Designing a nanobody against an OTU domain-containing protein

The target is an OTU domain-containing protein from Macrosiphini.

Target sequence: MPKKSKPLTTPKKLIDVLGDGNCWYRCISLWINGSEEHHELVRLKLYQFFMTDNRVRAYVGDIDSYLDINPLNVIGTWATDVEIFATALMLNTNIYIYSDYHKSWQLFGKNGNYKDGVRVNENCLYMCHINRNHYSVVADVNDK

Starting nanobody, numbered sequentially along the chain: EVQLVESGGGLVQAGGSLRLSCVASGIILENSIVAWYRQPPGNERDWVATIIGGVTFYADSVKGRFTVSRDNAKNTLYLQMNSLEPEDTATYYCWDSLYDIWGQGTLVTVSS

Every structure and effect on binding here is a computed guess, presumably a reasonable one, and none has been measured.

The first variant puts arginine in place of Ile33, in the binder's CDR1, and the predicted effect on binding is strongly detrimental. Isoleucine rests against the target's Ile32 and Leu125, whereas arginine leaves both for the target's Trp31, and several neighboring contacts shift. A long, charged side chain probably suits this greasy patch poorly. The starting design remains the parent sequence, the one on which new changes are made.

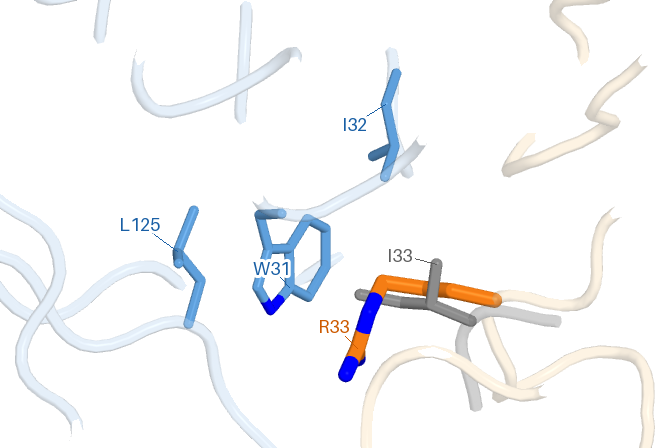
Arginine in place of Ile33 near target Trp31, Ile32 and Leu125, with the old side chain gray, the new one orange and target residues blue. In every panel, a dashed line is a polar contact in that particular model; the text follows the consensus of the predictions, so the two can differ.

Leucine in place of Gly53 and arginine in place of Tyr58, both in CDR2, likely make the nanobody a far looser binder than the parent sequence. Gly53 only grazes the target's Leu91 and Asn92, and Tyr58 its Leu41. The variant has no reliable predicted pose, so its contacts cannot show which change does the harm.

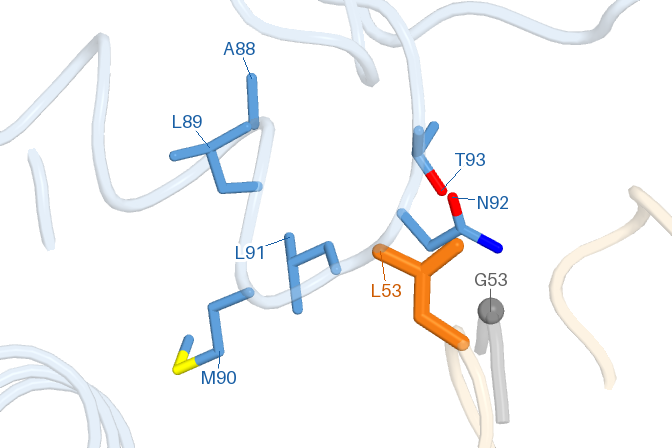
Leucine in place of Gly53, laid onto the parent's pose, beside target Ala88 through Thr93.

Valine in place of Thr56, in CDR2, is predicted to make binding weaker. The backbone of Thr56 hydrogen bonds to the target's Lys45, which valine only brushes. A new backbone bond between the binder's Gly53 and the target's Leu91 apparently does not compensate. Threonine and valine are similar in shape, so the hydroxyl may help position the backbone.

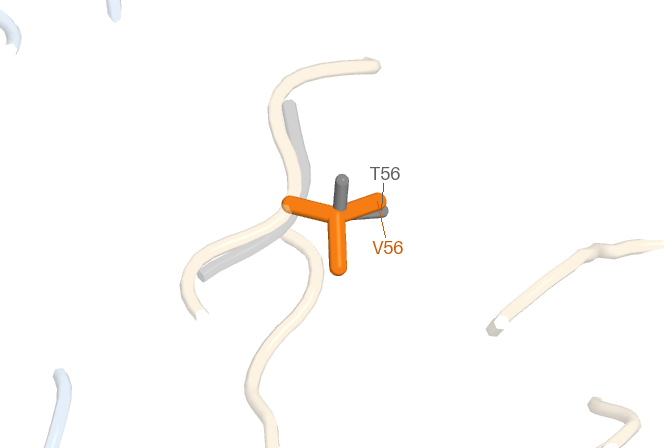
Valine in place of Thr56, with no target residue close enough to draw.

With aspartate in place of Ser32 in CDR1 and alanine in place of Ser97 in CDR3, predicted binding is down from the parent sequence. Aspartate gives up a faint contact with the target's Asn123. Alanine, lacking a hydroxyl, loses the hydrogen bond to the backbone of the target's Trp31. That loss is a plausible cause, though the two changes are not separated.

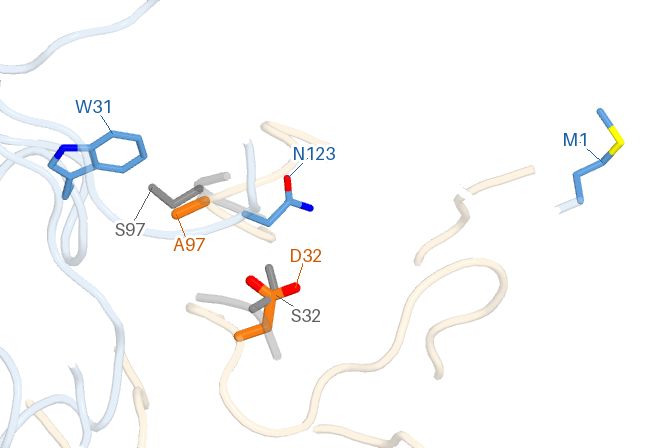
Alanine in place of Ser97 and aspartate in place of Ser32, with target Met1, Trp31 and Asn123.

The computed affinity with arginine in place of Ser32 and lysine in place of Tyr99, in CDR3, trails that of the parent sequence. Arginine turns serine's light contact with the target's Asn123 into a hydrogen bond. Tyr99 has no consistent partner, while lysine just reaches the target's Lys3. Repulsion between the lysines might offset the new bond, but the contacts do not settle it.

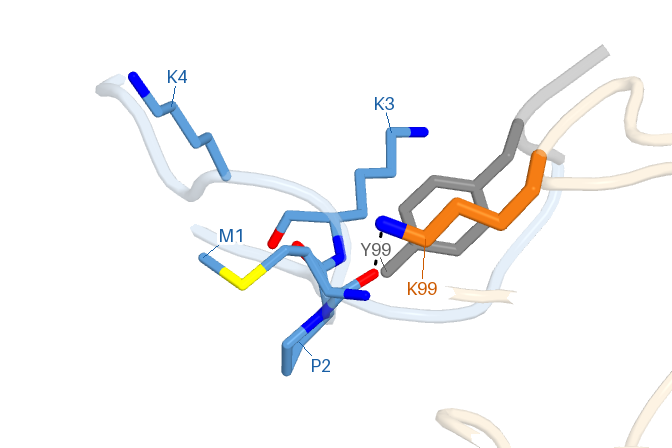
Lysine in place of Tyr99, with target Met1, Pro2, Lys3 and Lys4.

If you put valine in place of Ile33 and aspartate in place of Tyr99, predicted binding goes up. Valine lets go of the target's Leu125 but stays against its Ile32, and aspartate, like tyrosine, finds no lasting contact. Elsewhere, the binder's Val55 settles against target Lys45, and its Phe57 against target Val42. A smaller residue at position 33 may let CDR2 sit closer, though either change could be responsible. Both are carried forward into the parent sequence.

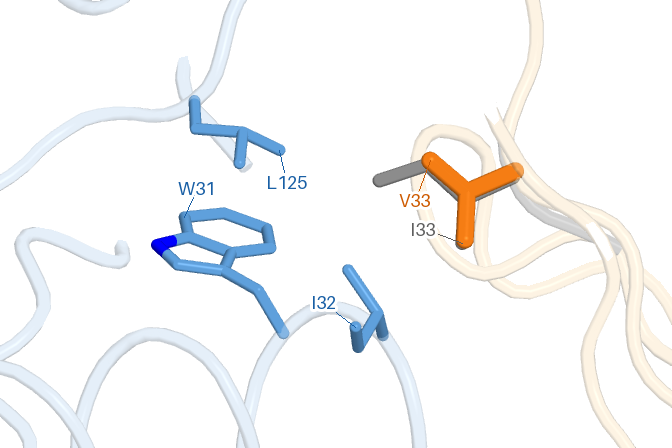
Valine in place of Ile33, with target Trp31, Ile32 and Leu125.

The modelled effect of tryptophan in place of Phe57, in CDR2, and tyrosine in place of Ser97 is severely detrimental. Phe57 nestles among the target's Ile32, Leu41, Val42 and Lys45, while Ser97 bonds to the backbone of its Trp31. The variant cannot be placed on the target with confidence. Both replacements are bulkier, so crowding at either site is a reasonable guess.

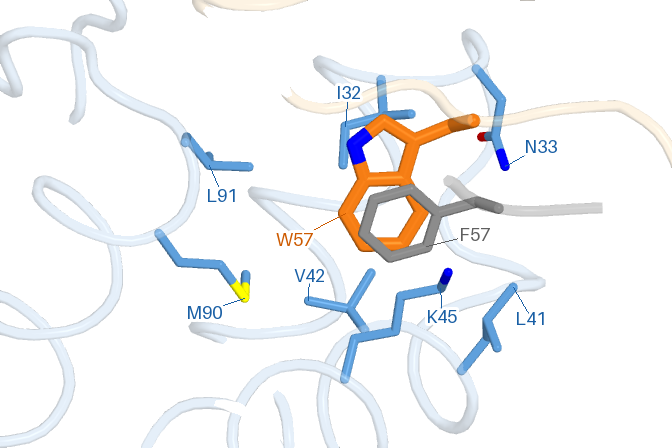
Tryptophan in place of Phe57, with target residues including Ile32, Leu41, Val42 and Lys45.

Valine in place of Thr50 and phenylalanine in place of Tyr58, both in CDR2, are expected to make a much looser binder. Thr50 lies against the target's Ile32 and hydrogen bonds to that residue's backbone and to target Asn33. Valine forms neither bond and only skims both residues. Phenylalanine keeps tyrosine's marginal contact with target Leu41. Each change removes a hydroxyl, and the contacts suggest, without proving, that threonine's matters more.

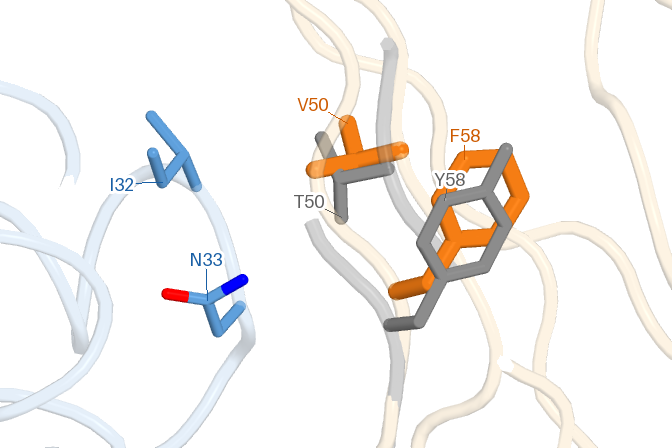
Valine in place of Thr50 and phenylalanine in place of Tyr58, with target Ile32 and Asn33.

Threonine in place of Ala35, in CDR1, and aspartate in place of Gly53 make predicted binding far weaker. Ala35 lightly touches the target's Ile32, and Gly53 its Met90, Leu91 and Asn92. No dependable pose emerges for the variant. These small residues may sit where there is little spare room, but neither is tested alone.

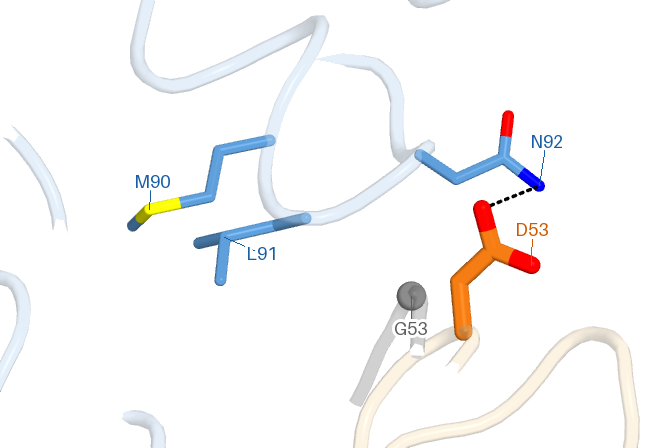
Aspartate in place of Gly53, with target Met90, Leu91 and Asn92.

With glutamate in place of Tyr58, predicted binding is about flat against the parent sequence. Both side chains graze the target's Leu41. Glutamate also edges up to the target's Lys45, while the binder's Val55 loses its packing there. The opposite charges bring no evident net gain, and the ring seems dispensable. The change is not kept.

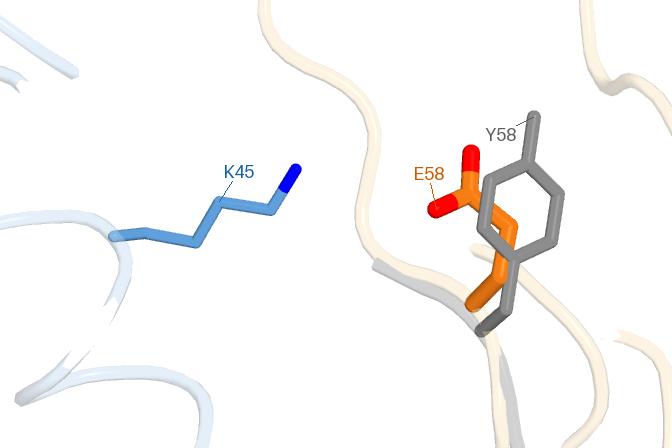
Glutamate in place of Tyr58, with target Lys45.

The predicted affinity with glutamine in place of Ser32 roughly equals that of the parent sequence. Despite its longer reach, glutamine makes only the same slight contact with the target's Asn123, which may explain why little moves. Serine stays.

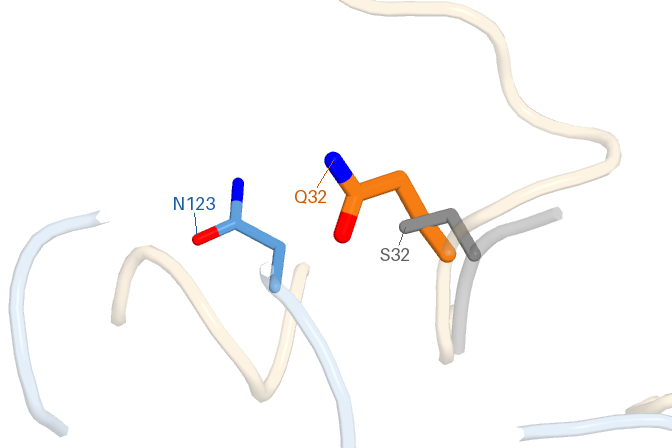
Glutamine in place of Ser32, with target Asn123.

If you put serine in place of Thr56 and leucine in place of Ser97, computed binding drops sharply. In the parent sequence, these positions hydrogen bond to the target's Lys45 and Trp31, respectively. The variant yields no trustworthy pose. Leucine's side chain is larger than serine's and cannot hydrogen bond, a possible cause, although the change at position 56 may contribute too.

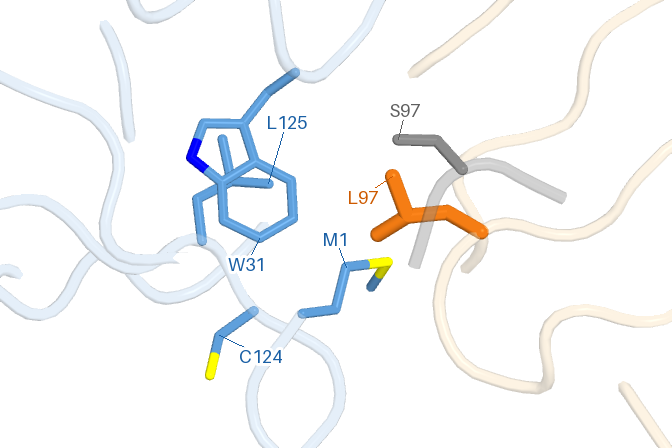
Leucine in place of Ser97, with target Met1, Trp31, Cys124 and Leu125.

The predicted effect of proline in place of Val33 is favorable. Proline presses against the target's Ile32 just as valine does, and the binder's Val55 loses its packing against target Lys45, so the contacts do not explain the gain. Proline's ring may steady CDR1 while still offering a compact nonpolar surface. This variant becomes the parent sequence.

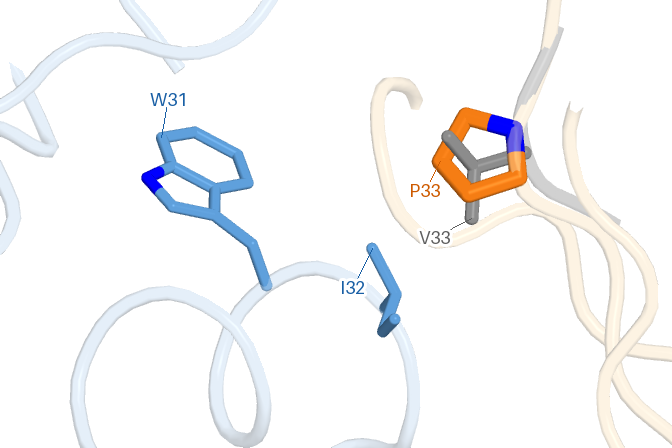
Proline in place of Val33, with target Trp31 and Ile32.

Tyrosine in place of Phe57 is predicted to make the nanobody a far looser binder. Phenylalanine sits among the target's Ile32, Leu41, Val42 and Lys45, and with one added hydroxyl, the complex no longer has a confident arrangement. This largely hydrophobic pocket probably lacks the room or the bonding partner that the hydroxyl needs.

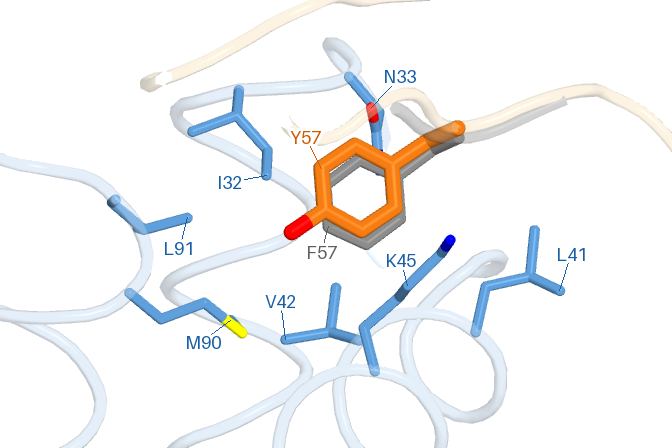
Tyrosine in place of Phe57, laid onto the parent's pose, with target residues including Ile32, Leu41, Val42 and Lys45.

Glutamine in place of Ser32 and threonine in place of Ser97 make predicted binding stronger. Where serine only brushes the target's Asn123, glutamine now hydrogen bonds to it. Threonine preserves the bond to the backbone of target Trp31 and adds a methyl group. The gain comes even though the binder's Gly53 loses a backbone bond to target Leu91 and its Leu98 stops packing against target Met1. Glutamine alone is neutral in an earlier parent sequence, so the benefit may come from threonine, from the pairing, or from glutamine's new neighbor, Pro33. Both changes are kept.

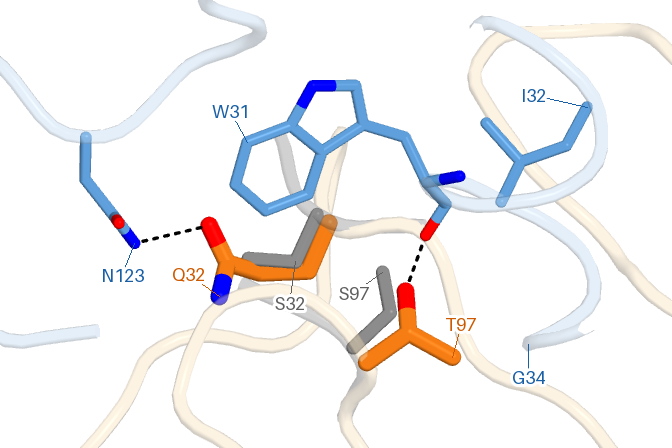
Threonine in place of Ser97 and glutamine in place of Ser32, with target Trp31, Ile32, Gly34 and Asn123.

That variant is the best overall. It differs from the start by Gln32, Pro33, Thr97 and Asp99, and is predicted to bind far better, with a confidently modelled interface.

Final sequence: EVQLVESGGGLVQAGGSLRLSCVASGIILENQPVAWYRQPPGNERDWVATIIGGVTFYADSVKGRFTVSRDNAKNTLYLQMNSLEPEDTATYYCWDTLDDIWGQGTLVTVSS

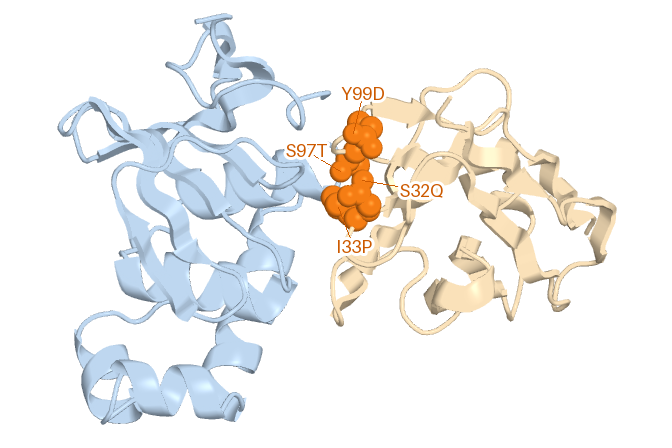
The whole final complex, with the target pale blue, the binder pale orange and the side chains that differ from the start as orange spheres.

The predictions favor a binder that covers the target's Ile32 and its hydrophobic neighbors with closely fitting nonpolar side chains. That means a compact residue at binder position 33, proline being the best tried, along with Ile52 and a phenylalanine at 57. The binder's Trp47, Trp95 and Leu98, never varied here, extend the packing to target residues including Leu41, Gly34 and Trp31, respectively.

They also favor small hydroxyl-bearing side chains that bond to the target's backbone, with threonine at binder positions 50 and 97. The binder's Tyr37 bonds to the backbone of target Asn33, its Thr56 backbone to target Lys45, and its Gln32 to target Asn123. Binder position 58 tolerates glutamate, and 99 accepts aspartate.

In the binder, the predictions argue against arginine at 33, valine at 56 and tyrosine at 57. With less certainty, since these changes come in pairs, they also argue against tryptophan at 57, replacing Gly53, removing the hydroxyl at 50 or 97, and putting a bulky side chain at 97.